User: What surface does this nanobody cover on its target, the co-chaperone DjlA N-terminal domain-containing protein?

Target: MSDTPSLTAQDALVALMIAVSASDENIRTSELVKISNMVNHLPVFAEYGDNLSGISSTVFDLLEQEDGLDALFGLIREALPERLYETAYALACDVAAADGNVTEGEGRMLEEIRYELKVDRLHAAAIERGARARHLTL

Starting nanobody: QWQLVESGGGLVQAGGSLRLSCTASGFTVSRILMGWYRQTAGNEREWVAFIFDDGSLRYADSVKGRFTISRDNAKNTVYLQMNSLKPEDTAVYYCAAQDLGPNPYTHWGQGTPVTVSS

Predicted complex (target, then binder):
């Protein structure tokens, strides 16, 4: 089968979250658990099927290719309506914040996501601060 | 309940090989994202390899070309074949299963120590 894969909007959100998790050398299990939890509980993923492993595999394949990040964002922009771009950024920030510390690689990936999805800098800062606030511990 | 039991660790000289096994009970390894992690004293667990339910494989850069993850569905077991071992591969190796259902969780084995002497 030589079909070109296409993403649903929900697949695109998952792909962005995986890309954040895969942005450094160490893939943390807390981030994978966080992604799965969001997919299972957030309203934007209502009725989302069992495609989490398939999207993860696709993202890992793309990120290993020299121009794979550009290809990934092309797929995401085609699949994801612009009204959900800030939602996508918010989910990416929540993944990065899952362990309480944003790594340098995750920070660079978040900047790339903000740029590629044209998220307003003031909105991005508010989203980032909200994600940090939600992940503080007692 | 999900259980993971690792075996196959031990002492080996640099350049040698070991095969780790992780036998699962309570779930089917072919339906779950399975992986290997390793940990040295004072550090967080470091990702080594994944095998996805669709059979896709991924490796950390530090082990590519030397380590191979595989599974035997009939034995409900995941393997890590470690070749060309280096002293820096010395660690406790953990099998991980990513339960991605409604209450997602990472299940860990007890760990199997690997020591690579120079």

Model: It covers two helical stretches of the target, T29 to N40 and L52 to E64, and the loop just before T29. Numbering runs sequentially along each chain, not by an antibody scheme. All structures and outcomes here are computed predictions, not measurements.

User: Does changing the binder with D53→H retain, exceed or fall short of the starting design's binding?

Model: It is predicted to fall short. D53, in CDR2, only grazes target S53, and the histidine variant has no reliable pose, so the contacts don't explain the loss.

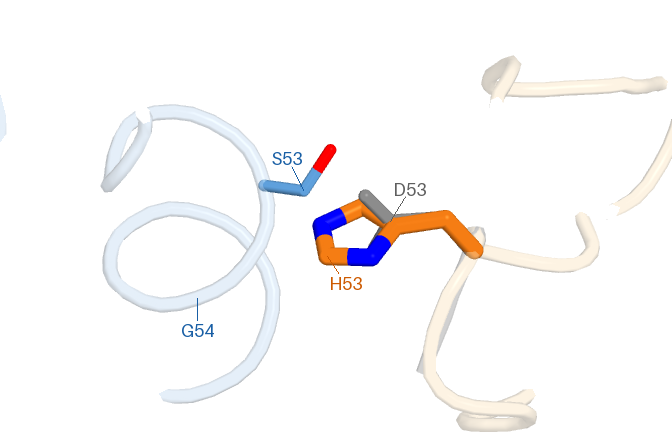
D53→H laid onto the earlier pose near target S53 and G54, with the old side chain gray, the new one orange and target residues blue. Each close-up shows one of several predicted models, with close polar atoms joined by dashes; some don't hold up in repeat predictions, and the text doesn't count them.

User: Is L100→V a stronger binder than the start?

Model: No, it is predicted to be far weaker. L100, in CDR3, rests against target S36 and L52, while its backbone hydrogen-bonds to S36 and N40. The variant cannot be placed with confidence, but valine may be too short to reach L52.

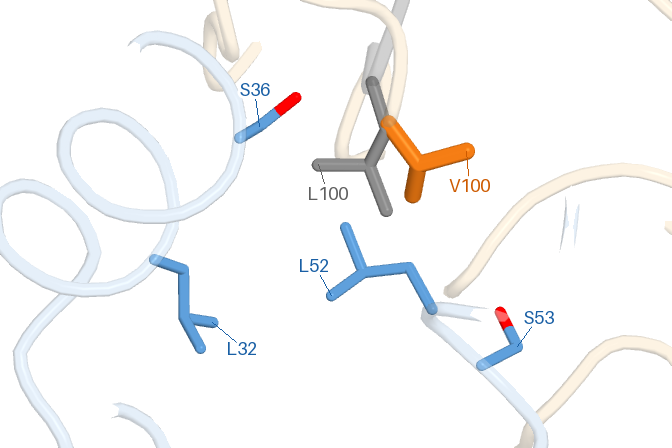
L100→V laid onto the earlier pose, with target L32, S36, L52 and S53.

User: Would P104→Q hurt the binder's grip?

Model: Yes, predicted binding weakens greatly. P104, in CDR3, lies against target V33, S36 and N37. No dependable pose emerges with glutamine. Proline's compact ring plausibly both fits this helix and stiffens the binder's loop, which a flexible polar chain would not.

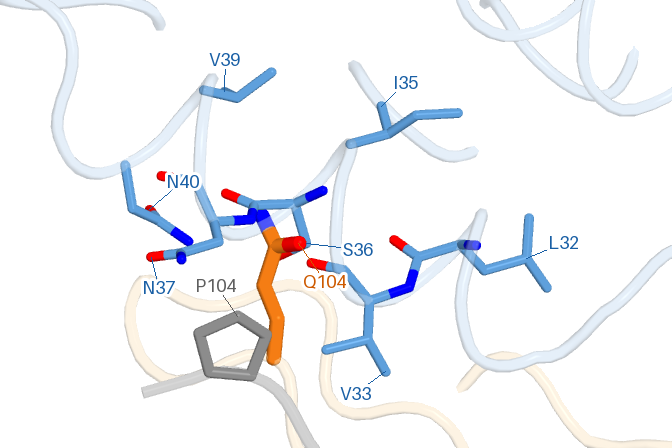
P104→Q laid onto the earlier pose, with target residues including V33, S36 and N37.

User: Does Q98→I still hold onto the target as well as the start?

Model: Yes, and far better in the prediction, so it becomes the best design so far. Q98, in CDR3, touches target T29 and L32, while isoleucine here touches just T29. Hydrogen bonds appear elsewhere, from the binder's P102 backbone to target N40 and from binder T106 to target T29. Replacing a polar amide with a branched hydrophobic group may seat the whole loop better.

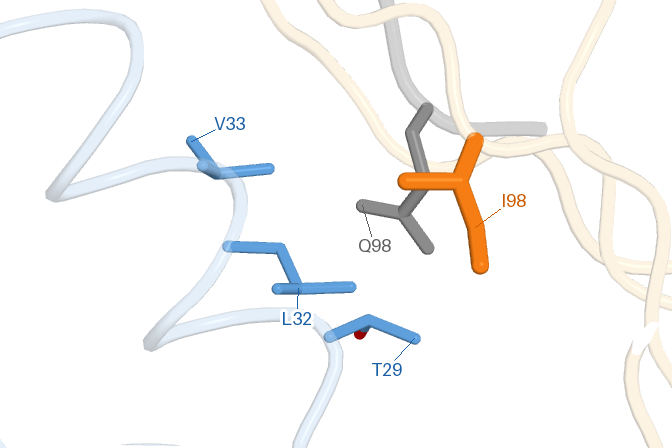
Q98→I with target T29, L32 and V33.

User: With I98 in place, does G101→S raise, lower or preserve binding?

Model: It lowers predicted binding. The backbone of G101, in CDR3, hydrogen-bonds to target S36 and N40, and serine keeps only the bond to N40. Glycine probably allows a backbone shape that is harder to adopt with a side chain.

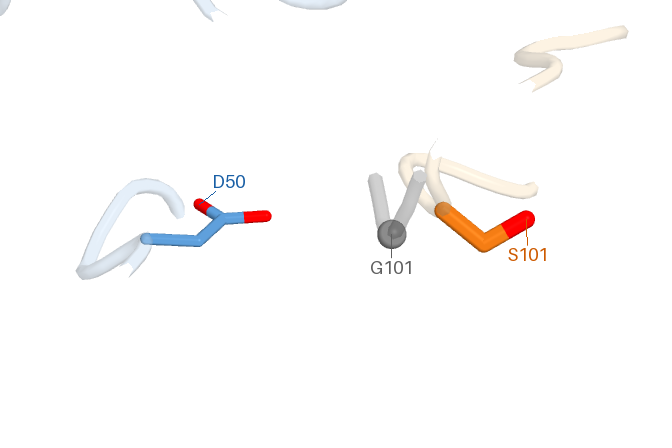
G101→S with target D50.

User: Does R58→H match, exceed or fall short of the best design so far?

Model: It exceeds it in predicted binding and is carried forward with I98. R58, in CDR2, lies against target F60 and D61 and forms a salt bridge with the latter. Histidine keeps that packing and hydrogen-bonds to target D61 and E64, although binder K64 loses its salt bridge to E64. A compact polar ring may suit this aromatic and acidic patch better than a long charged chain.

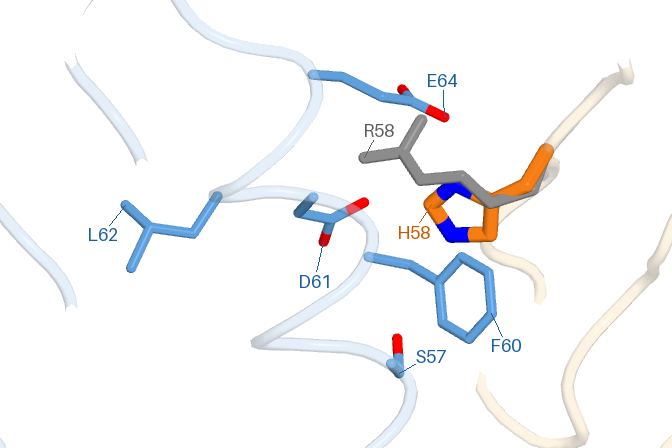
R58→H with target S57, F60, D61, L62 and E64.

User: Does adding P102→Y to that design make a stronger binder?

Model: No, it is computed to be much weaker. P102, in CDR3, hydrogen-bonds to target N40 through its backbone. The tyrosine variant has no trustworthy pose; lost rigidity or added bulk could disturb the turn.

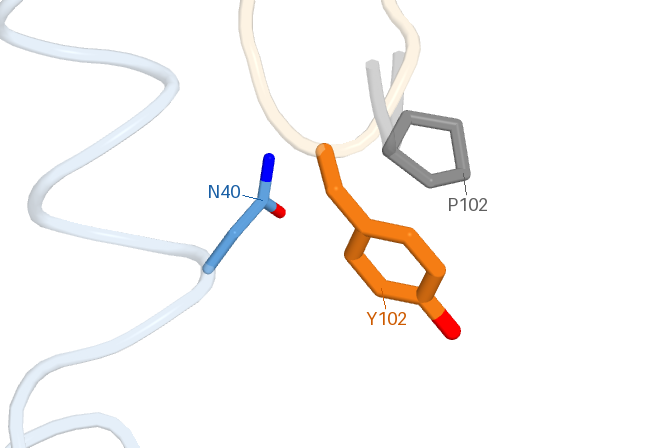
P102→Y laid onto the earlier pose, with target N40.

User: Would H58→V loosen the binder's hold?

Model: Yes, modelled binding drops sharply. The variant's pose is uncertain, but valine's side chain cannot make histidine's hydrogen bonds to target D61 and E64, and it may cover F60 less well.

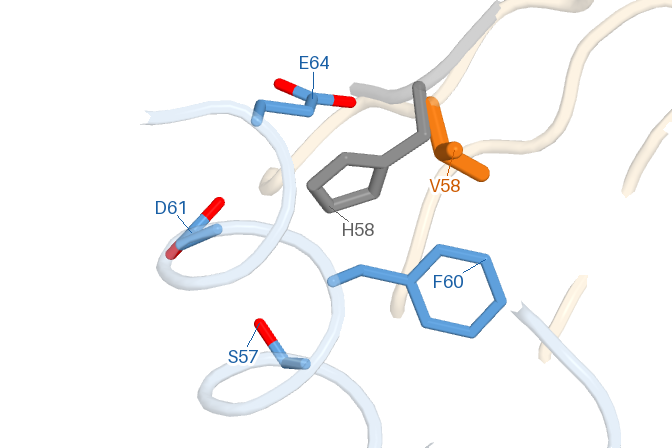
H58→V laid onto the earlier pose, with target S57, F60, D61 and E64.

User: Does H58→A hold on as well as the best design so far?

Model: No, it is expected to hold on far less well, again without a reliable pose. Arginine and histidine both outperform valine and alanine, suggesting that this position needs reach toward target F60 and a polar group for the neighbouring acids. H58 stays.

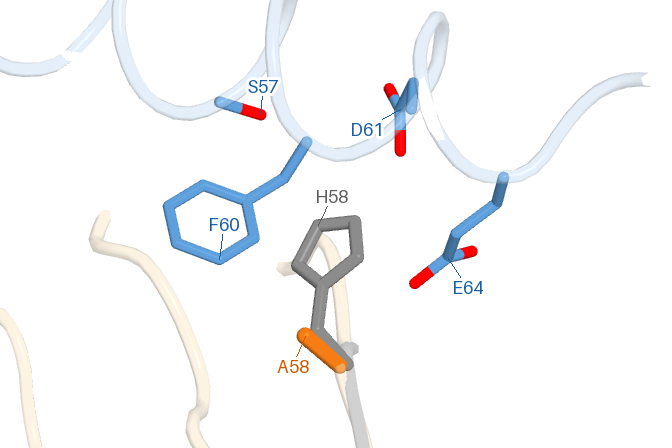
H58→A laid onto the earlier pose, with target S57, F60, D61 and E64.

User: Does P102→T raise, lower or preserve binding?

Model: It lowers predicted binding. Threonine keeps proline's backbone hydrogen bond to target N40, so the contacts offer no explanation. Taken with the tyrosine trial, this suggests that proline helps by shaping the loop.

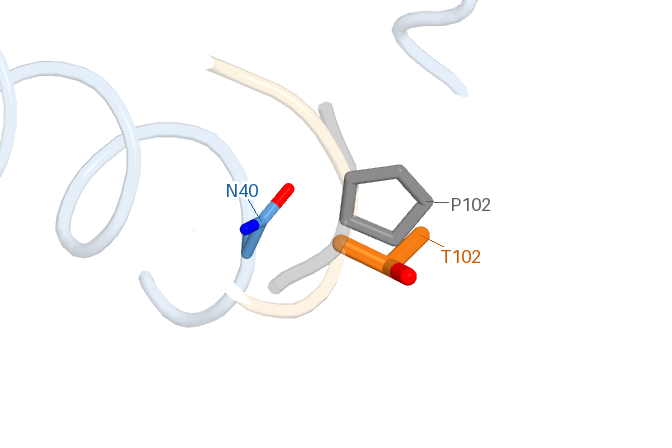
P102→T with target N40.

User: Does F50→I retain, exceed or fall short of the binding of the best design so far?

Model: It falls short in the prediction. F50, in CDR2, spans target I27, L32 and F60, whereas isoleucine reaches only I27. The broad ring seems better able to bridge the target's loop and both helices.

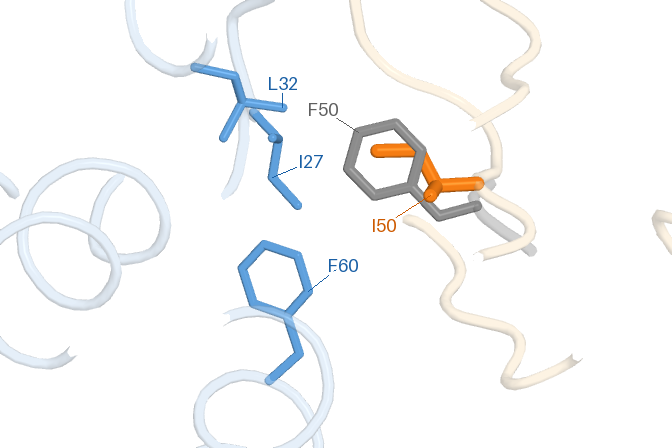
F50→I with target I27, L32 and F60.

User: Is F52→Y a stronger binder than the best design so far?

Model: No, it is predicted to be weaker. F52, in CDR2, sits against target S56, S57 and F60. Tyrosine trades target S57 for S53 and hydrogen-bonds to target S56. Binder K64 regains its salt bridge to target E64, but binder H58 loses its bond to E64 and its packing against target D61. The disturbance at H58 may cost more than the new bonds return.

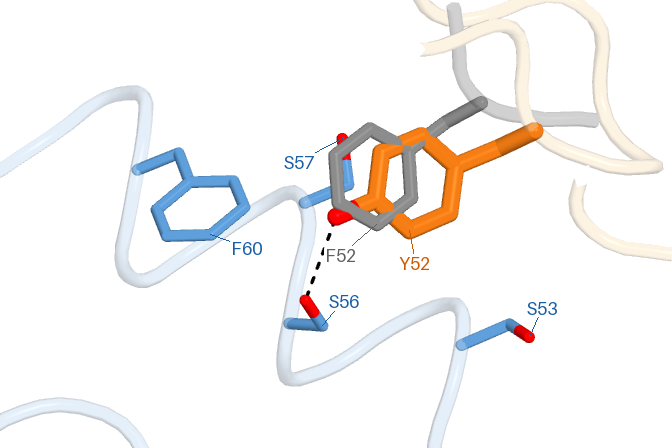
F52→Y with target S53, S56, S57 and F60.

User: Would P104→Y hurt the grip on the target?

Model: Yes, computed binding weakens greatly. Tyrosine keeps proline's contacts with target S36 and N37 but leaves V33 for N40 and H41. The hydrogen bonds from binder P102 to target N40 and binder T106 to target T29 disappear. As with glutamine, replacing the small rigid ring probably unseats CDR3.

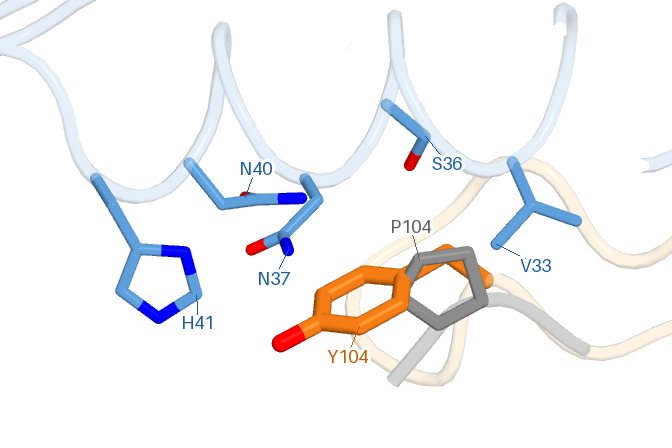
P104→Y with target V33, S36, N37, N40 and H41.

User: Does L33→F still hold on as well as the best design so far?

Model: No, its predicted hold is far poorer. L33, in CDR1, only brushes target L32, while phenylalanine presses against target L32, S53 and S56. The added contacts don't explain the loss, though the ring may crowd the interface.

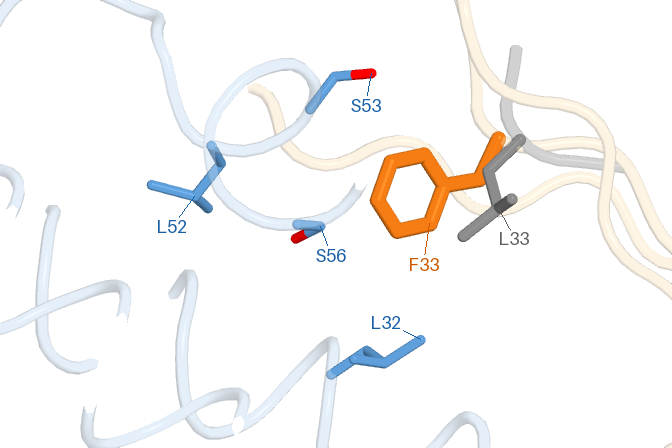
L33→F with target L32, L52, S53 and S56.

User: Does G101→T raise, lower or preserve binding?

Model: It lowers predicted binding by a large margin. Like serine, threonine keeps the backbone bond to target N40 and loses the one to S36. Those contacts don't account for the larger drop, but threonine's branching may strain the turn further.

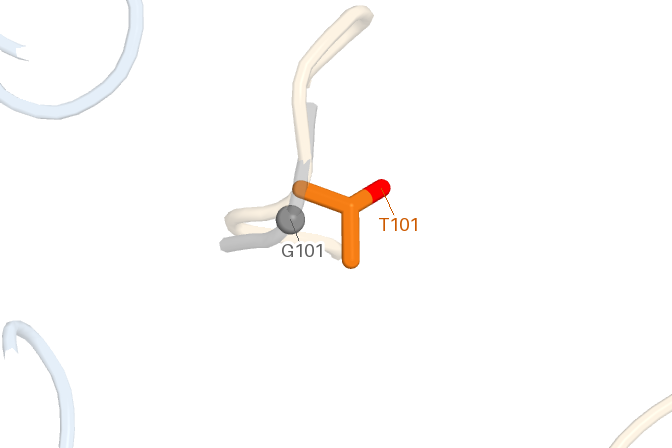
G101→T, with no target residue close enough to be drawn.

User: Which design ranks best overall?

Model: The one carrying Q98→I + R58→H, which has a confidently modelled interface and is predicted to bind far better than the start.

Its sequence: QWQLVESGGGLVQAGGSLRLSCTASGFTVSRILMGWYRQTAGNEREWVAFIFDDGSLHYADSVKGRFTISRDNAKNTVYLQMNSLKPEDTAVYYCAAIDLGPNPYTHWGQGTPVTVSS

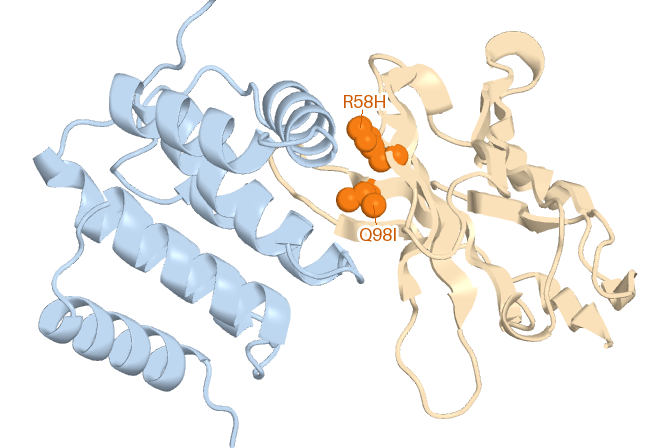
The whole final complex, with the target pale blue, the binder pale orange and the side chains from Q98→I + R58→H as orange spheres.

User: What does this target want from a binder?

Model: Along the target helix from T29 to N40, the predictions favor a closely fitted CDR3: hydrophobic isoleucine at 98, leucine's reach at 100, glycine at 101, and prolines at 102 and 104. Around target F60, they favor phenylalanines at binder positions 50 and 52, and a histidine at 58 that both packs and hydrogen-bonds to the target's acids. Binder framework residues Y37, E44, R45, W47 and W108 meet target N26 to T29, though no trial tests them.

The predictions disfavor replacing the binder's glycine or prolines in the 101 to 104 turn, shrinking 50 or 100, and putting small nonpolar residues at 58. They also go against histidine at 53, tyrosine at 52 and phenylalanine at 33, even though the last two make new contacts.